Supplementary Note: Serial edits to a nanobody against a Knr4/Smi1-like domain-containing protein

The target was a Knr4/Smi1-like domain-containing protein from Nocardiopsaceae, and the binder was a nanobody; residues are numbered sequentially along each chain as shown.

Target sequence: MWRELIDELYPEAELPAPADEATIVEIEKVLSLPLPFELGSLLGECNGVYNQYGDAVVWSAERVIEDNLAMRNEPDSLELYAPFHELIFFGDSDMGPQFAYVHTDYGPGIIVWDQETDQRRLAVVSLRDYLVRCLTQGNGWFRSTVRPPGSR
Starting nanobody sequence: QVQLVESGGGLVQAGDSLRLACAASGITDPIFSMGWFRQAPGKEREYIARIKSDDGKTYYADSVKGRYTISRDNAKNTAYLQMNSLKPEDTANYYCAATIEKLVRSYGELKRYWGQGTQVTVSS

Modelled complex:
Amino acid sequence: MWRELIDELYPEAELPAPADEATIVEIEKVLSLPLPFELGSLLGECNGVYNQYGDAVVWSAERVIEDNLAMRNEPDSLELYAPFHELIFFGDSDMGPQFAYVHTDYGPGIIVWDQETDQRRLAVVSLRDYLVRCLTQGNGWFRSTVRPPGSR
Amino acid sequence: QVQLVESGGGLVQAGDSLRLACAASGITDPIFSMGWFRQAPGKEREYIARIKSDDGKTYYADSVKGRYTISRDNAKNTAYLQMNSLKPEDTANYYCAATIEKLVRSYGELKRYWGQGTQVTVSS
Repeated sequence: MWRELIDELYPEAELPAPADEATIVEIEKVLSLPLPFELGSLLGECNGVYNQYGDAVVWSAERVIEDNLAMRNEPDSLELYAPFHELIFFGDSDMGPQFAYVHTDYGPGIIVWDQETDQRRLAVVSLRDYLVRCLTQGNGWFRSTVRPPGSR
Repeated sequence: QVQLVESGGGLVQAGDSLRLACAASGITDPIFSMGWFRQAPGKEREYIARIKSDDGKTYYADSVKGRYTISRDNAKNTAYLQMNSLKPEDTANYYCAATIEKLVRSYGELKRYWGQGTQVTVSS
């Protein structure tokens, strides 16, 4: 499962106790979006994943709720950025960009969002690959990423 | 304000043992874990070991497994790193880290703090 995989492969990661099940269920209700099964499953095993430098590679369930609502409703953000209502932000990079789930025609994908340019680019398509890259690969790994199926 | 102070570094010979200590002060939130990293000249910082506060479970990097032991004294908010069978390649600046669960609005979030480092030099 997620906790055992992370502990065996990346022992330097910090894994809090599981998220409250009610809070995990609340994510879909509050954000009005389907929660990707793998993210809900991970949060049911540990309420976030922090790398060896303290970055929140996966946010807690509570932070997912609070920060996504804040991003969607912040007046300055509404003027600067395209809407966030179709995204579920869930993780920090070590450089500033943040990661979010987006629903695509081929299922959930993980995009990287650049706050300075508002660029939203597909980075990976699975939580497992996301974790391996975030926990084991160097800065900027997300610059060389899988294109969405059907993308040109 | 959280402060981490390392001590116990120094110059030793290969095969010797050395014990590092890291004292945490200014702690107003629960410590989640304490750990050690090291950085040799010209190299990236390397994870060494950590110990969780709640259950005392320990984790070690493969490079030091079997030679290093991490422990803690909860009453003093102090973590220790016992380093045995030291080799010249263990020469590095050793950094303490503490991960603290801080309340952010209505949820806890893990935040990491770093010490300034203590030099360990192992001569052949």

All structures and binding outcomes described here were computed, and no measured affinity supports them.

With the starting design as the reference, the edit S106G was made in CDR3, where Ser106 hydrogen-bonded to the target's Glu66. Predicted binding was essentially unchanged, and the reference was kept. Gly106 made no steady contact with the target, and the neighbouring binder residue Arg105 lost its salt bridge with target Asp67. The serine's hydrogen bond was probably worth little by itself.

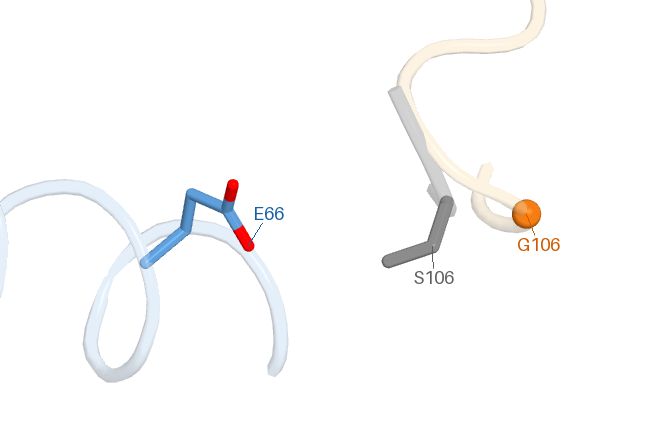
Close-up of S106G, with the old side chain in gray, the new one in orange and target residue Glu66 in blue. These views use one predicted model apiece and draw its polar contacts as dashes; the text goes by what most predictions agree on, which may be fewer bonds.

The next candidate combined S106H and R112H, both in CDR3. Ser106 hydrogen-bonded to target Glu66, while Arg112 formed a salt bridge with target Glu14, packed against target Gln52 and hydrogen-bonded to that residue's backbone. The candidate came out far behind in the prediction and was dropped. Neither histidine could be placed with confidence, so the contacts gave no firm reason for the drop, and the two edits could not be separated.

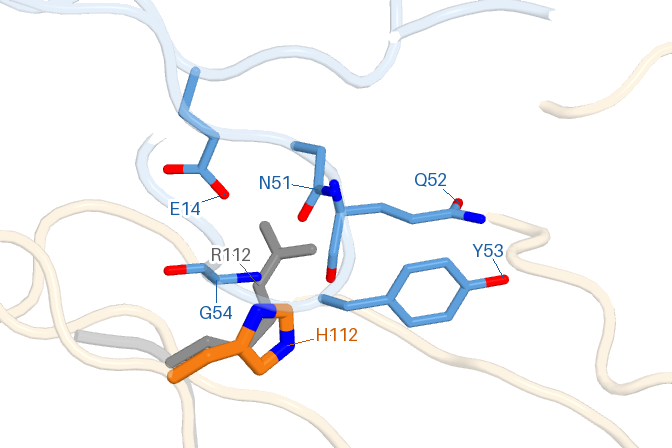
Close-up of R112H, with target residues Glu14, Asn51, Gln52, Tyr53 and Gly54 drawn.

G108V and R112V, again in CDR3, were then made together. Gly108 only grazed target Ser60; Arg112 held the contacts with target Glu14 and Gln52 already described. This candidate was more likely to bind, by the model, and became the reference. Val112 packed against target Tyr53, Val108 lightly touched target Tyr50 and Ser60, and the binder's Tyr107 no longer packed on target Glu62. A nonpolar side chain beside an aromatic one may have made up for the lost salt bridge, though the gain belongs to the pair of edits.

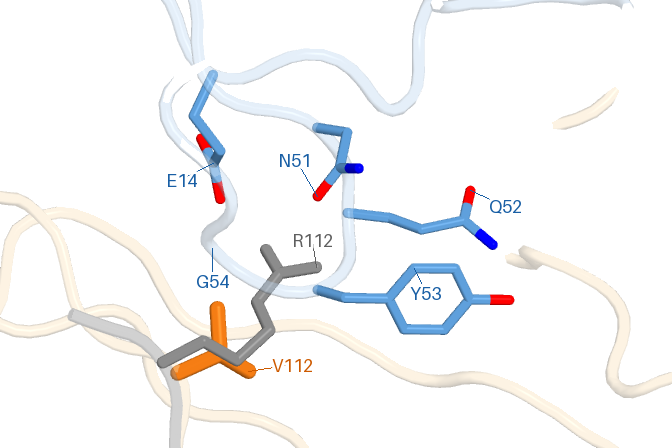
Close-up of R112V, with target residues Glu14, Asn51, Gln52, Tyr53 and Gly54 drawn.

Y107W changed a CDR3 tyrosine that hydrogen-bonded to target Arg63 and Asp67 and packed on target Arg63 and Glu66. Predicted binding was greatly reduced, and the reference stood. The model did not settle on a position for Trp107. Tryptophan is bulkier and lacks tyrosine's hydroxyl, which may be why it was a poor substitute here.

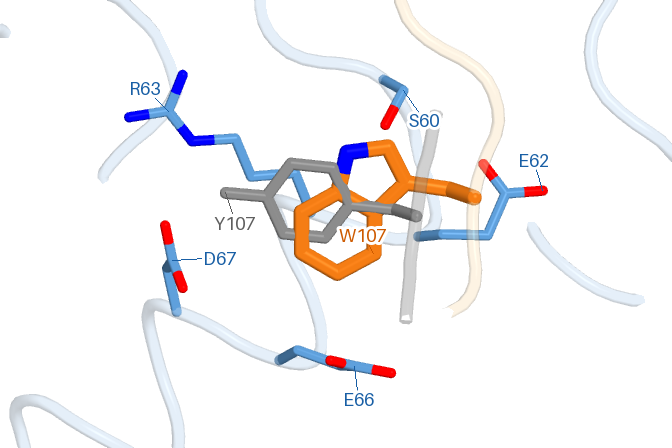
Close-up of Y107W, with target residues Ser60, Glu62, Arg63, Glu66 and Asp67 drawn.

S106A and Y107P came as a pair. In the reference, Ser106 hydrogen-bonded to target Glu66, and Tyr107 bonded to and packed on the target's Arg63, Glu66 and Asp67 as before. By the model, the candidate was far less likely to bind, and it was not carried forward. Neither new residue had a dependable placement. Proline has no aromatic ring or hydroxyl with which to replace the tyrosine's contacts, a plausible cause, but the pair was not separated.

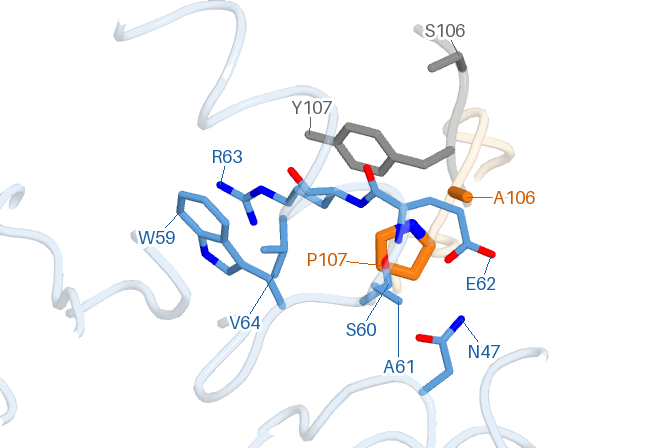
Close-up of Y107P and S106A laid onto the earlier design's pose, with target residues Asn47, Trp59, Ser60, Ala61, Glu62, Arg63 and Val64 drawn.

S33G in CDR1 and T99R in CDR3 were edited together at two residues that both hydrogen-bonded to target Glu14; Thr99 also packed on it. The candidate fell far behind in the prediction, leaving the reference in place. The new contacts could not be read with confidence. Glycine has no side chain to offer Glu14, which may have contributed, but the share of each edit is unknown.

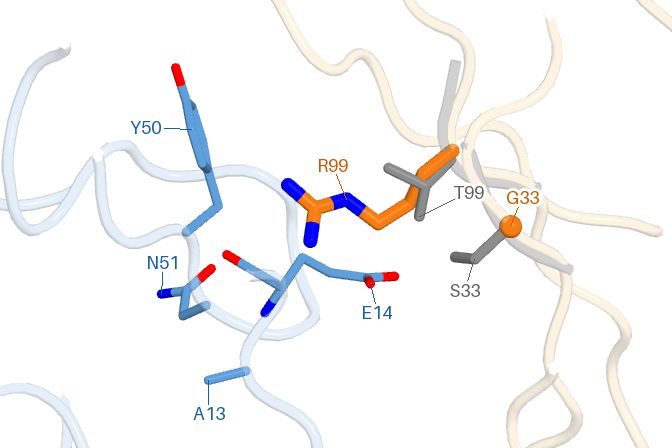
Close-up of T99R and S33G laid onto the earlier design's pose, with target residues Ala13, Glu14, Tyr50 and Asn51 drawn.

S33A tested the CDR1 position alone, removing the serine that hydrogen-bonded to target Glu14. Predicted binding was reduced, clearly though not drastically, and the edit was discarded. Ala33 made only slight contact with Glu14, and the binder's Thr99 lost its contacts with that same residue. Elsewhere, the binder's Tyr47 gained packing on target Gln52, and its Tyr59 gained packing on target Pro11 and a hydrogen bond to target Glu12. These gains apparently did not repay the loss of a polar hydroxyl beside the acidic Glu14.

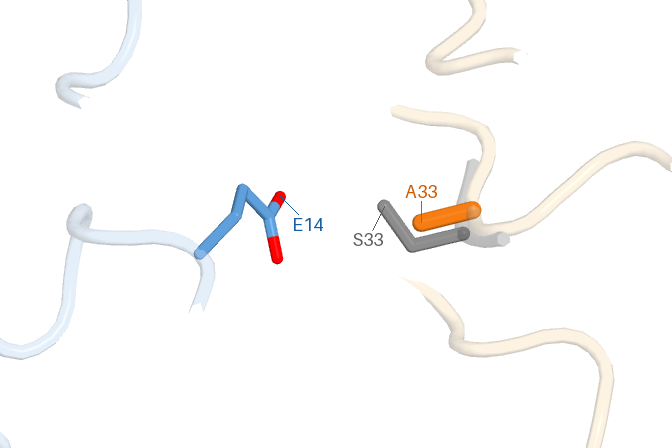
Close-up of S33A, with target residue Glu14 drawn.

S33P was paired with S106L, replacing the serines that hydrogen-bonded to target Glu14 and Glu66 respectively. The result was a large drop in predicted binding, and the reference remained. No trustworthy position emerged for either new side chain. Proline, like alanine, lacks the hydroxyl that met Glu14, which is a likely part of the problem, but the effect of leucine was not isolated.

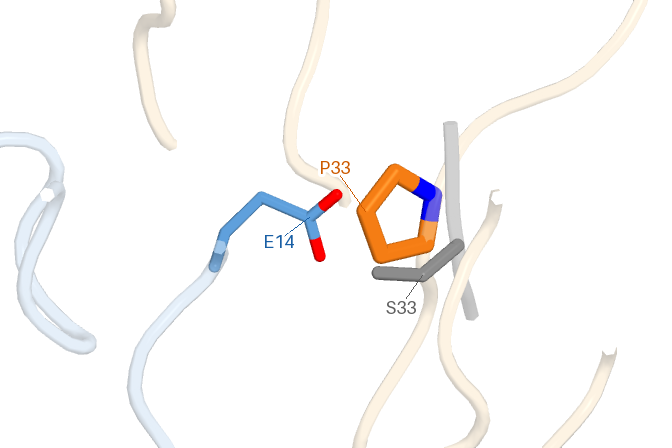
Close-up of S33P, with target residue Glu14 drawn.

K57S was a single edit in CDR2, at a lysine with no steady contact to the target. The candidate came out far ahead in the prediction and became the reference. Ser57 did not touch the target either. Around it, the binder's Phe37 gained packing on target Tyr53, Tyr47 on target Gln52 and Tyr59 on target Pro11, while Thr99 stopped packing on target Glu14. The contacts do not explain how a residue away from the interface brought so large a gain.

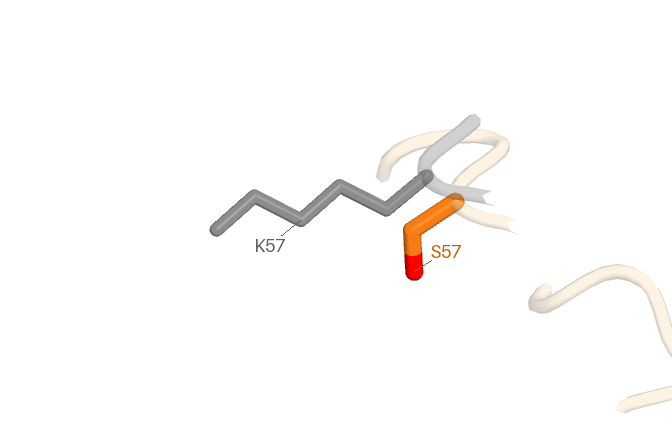
Close-up of K57S, with no target residue close enough to be drawn.

Y107E and E109L altered two CDR3 positions. Tyr107 packed on target Arg63 and Glu66 and hydrogen-bonded to target Asp67; Glu109 formed a salt bridge with target Arg63 and packed on target Tyr50, despite lying near the like-charged Asp92 of the target. By the model, this candidate was much less likely to bind, and the reference was retained. Its contacts remained unresolved. The edits would put a negative charge near target Glu66 and Asp67 and remove the one facing Arg63, a probable mismatch of charge.

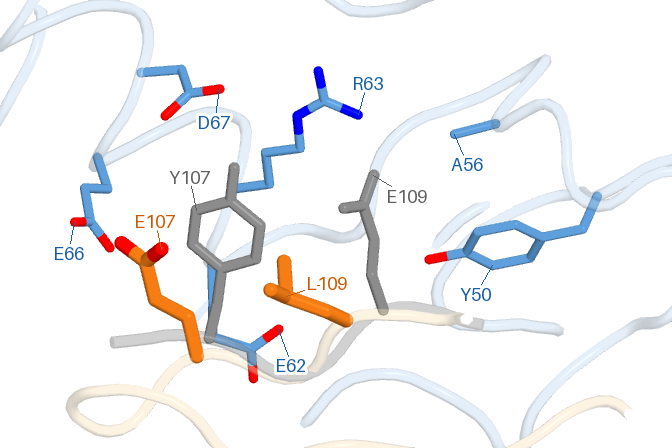
Close-up of Y107E and E109L laid onto the earlier design's pose, with target residues Tyr50, Ala56, Glu62, Arg63, Glu66 and Asp67 drawn.

F32N in CDR1 and L110D in CDR3 were introduced together. Phe32 packed on target Glu14 and Pro16, and Leu110 on target Pro16 and Tyr50. Predicted binding was sharply reduced, so neither edit was kept. The model gave no reliable view of the new side chains. Both edits exchanged a hydrophobic group for a polar or charged one, which probably suits Pro16 and Tyr50 poorly.

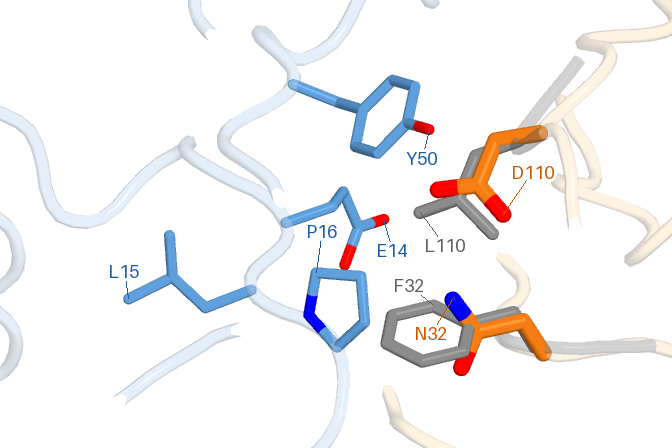
Close-up of L110D and F32N laid onto the earlier design's pose, with target residues Glu14, Leu15, Pro16 and Tyr50 drawn.

S33T and Y59F followed, in CDR1 and CDR2. Ser33 hydrogen-bonded to target Glu14; Tyr59 packed on target Pro11 and Glu12 and hydrogen-bonded to Glu12. The candidate landed far behind in the prediction, and the reference was unchanged. Neither replacement was placed with confidence. Phenylalanine lacks the hydroxyl needed to keep Tyr59's hydrogen bond, a possible cause, though threonine may have contributed.

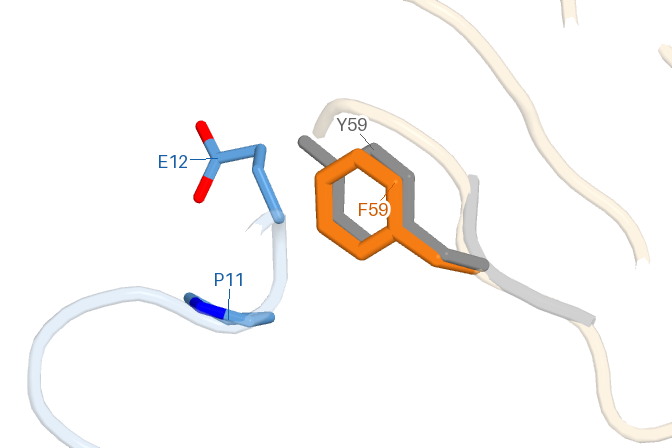
Close-up of Y59F, with target residues Pro11 and Glu12 drawn.

E109R and V112Y were both in CDR3. Glu109 paired with target Arg63 and packed on target Tyr50, and Val112 packed on target Tyr53. The model rated the candidate far less likely to bind, and it was set aside. No clear contacts could be assigned to the new residues. Arginine at 109 would set positive charge against positive charge at Arg63, a likely penalty, but the tyrosine's effect was not isolated.

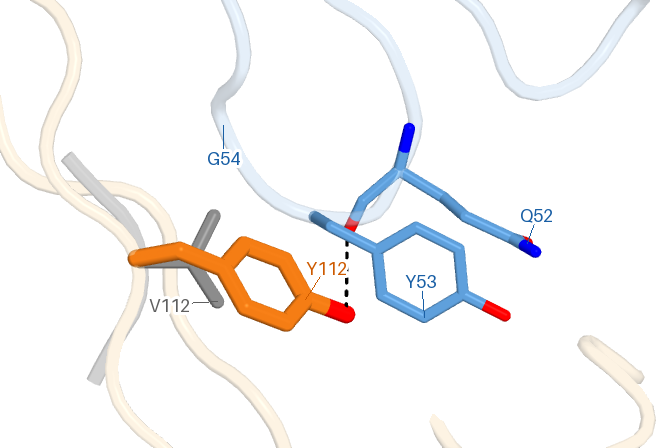
Close-up of V112Y, with target residues Gln52, Tyr53 and Gly54 drawn.

L110F was made alone, at the CDR3 leucine that packed on target Pro16 and Tyr50. Predicted binding suffered a large reduction, and leucine was retained. Phe110 kept both contacts and added packing on target Glu14, but the binder's Phe32 lost its packing on Pro16. The larger ring may have crowded Phe32.

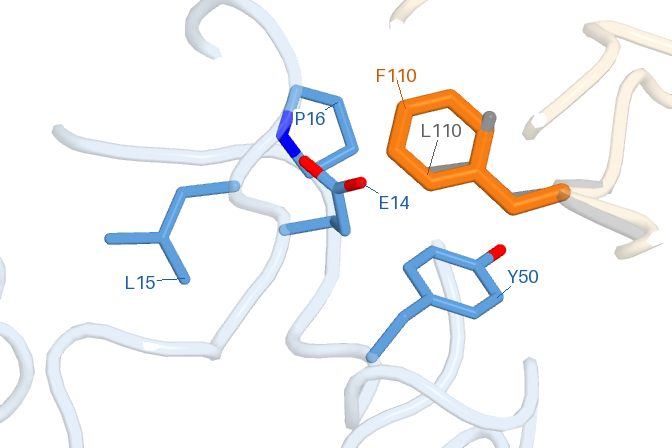
Close-up of L110F, with target residues Glu14, Leu15, Pro16 and Tyr50 drawn.

S106P and L110R were combined, at the serine that hydrogen-bonded to target Glu66 and the leucine that packed on target Pro16 and Tyr50. The candidate came out far behind in the prediction and was rejected. Where the new side chains would sit stayed uncertain. A long, charged arginine is probably a poor replacement for leucine against Pro16, but the proline edit may also have mattered.

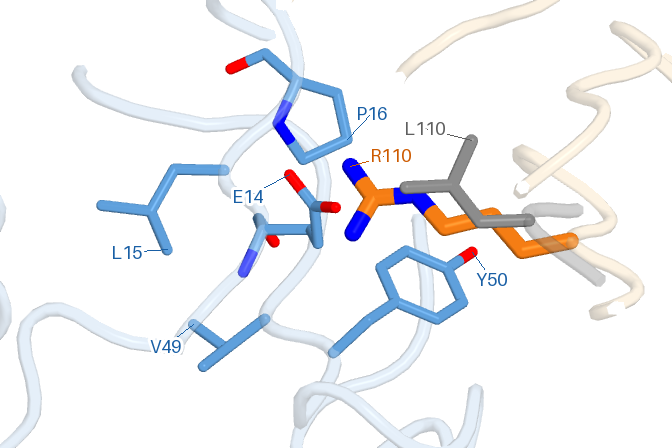
Close-up of L110R laid onto the earlier design's pose, with target residues Glu14, Leu15, Pro16, Val49 and Tyr50 drawn.

R50I in CDR2 was joined to V112Y in CDR3. Arg50 formed a salt bridge with target Glu14, packed on it, and hydrogen-bonded to the backbone of target Pro11, Glu12 and Ala13; Val112 packed on target Tyr53. Predicted binding was again much reduced, and the reference was kept. The modelled contacts were too uncertain to interpret. Isoleucine can neither pair with Glu14's charge nor hydrogen-bond through its side chain, which may account for some of the loss.

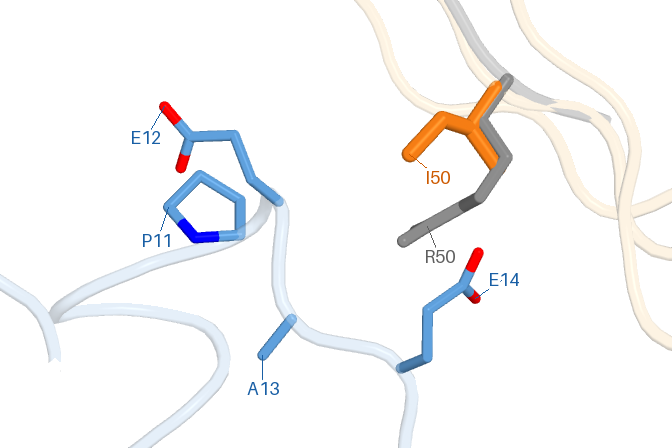
Close-up of R50I laid onto the earlier design's pose, with target residues Pro11, Glu12, Ala13 and Glu14 drawn.

The best design overall carried K57S, G108V and R112V, and it was far more likely to bind than the starting nanobody, by the model.

Sequence of the best design: QVQLVESGGGLVQAGDSLRLACAASGITDPIFSMGWFRQAPGKEREYIARIKSDDGSTYYADSVKGRYTISRDNAKNTAYLQMNSLKPEDTANYYCAATIEKLVRSYVELKVYWGQGTQVTVSS

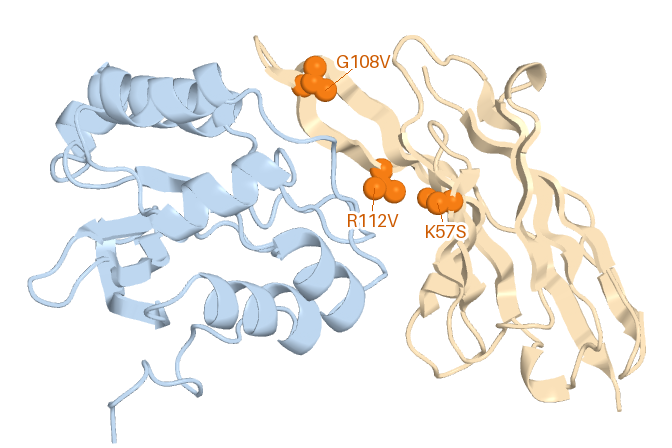
The whole final complex, with the target in pale blue, the binder in pale orange and the side chains that differ from the start as orange spheres.

For this target, the predictions favor a small hydroxyl side chain at binder position 33, facing target Glu14: alanine alone did worse, and glycine, proline and threonine all failed in pairs. They favor leucine at 110 against target Pro16 and Tyr50, since phenylalanine alone was much worse and charged replacements failed in pairs. They also favor tyrosine at 107, near target Arg63, Glu66 and Asp67, where even tryptophan alone fared badly. Less certainly, because only paired edits tested them, they support arginine at 50 for target Glu14 and the nearby backbone, glutamate at 109 for target Arg63, phenylalanine at 32 and tyrosine at 59. Valine at 112, beside target Tyr53, is favored together with valine at 108, while tyrosine at 112 appeared only in failing pairs. Position 106 tolerated glycine, so its hydrogen bond seems dispensable, although bulkier replacements appeared only in failing pairs. Serine was strongly preferred to lysine at 57 for reasons the contacts do not show, so positions outside the interface deserve testing too. The changes to avoid are added bulk at 107 and 110, loss of the hydroxyl at 33 and, more tentatively, charges that oppose those of the target.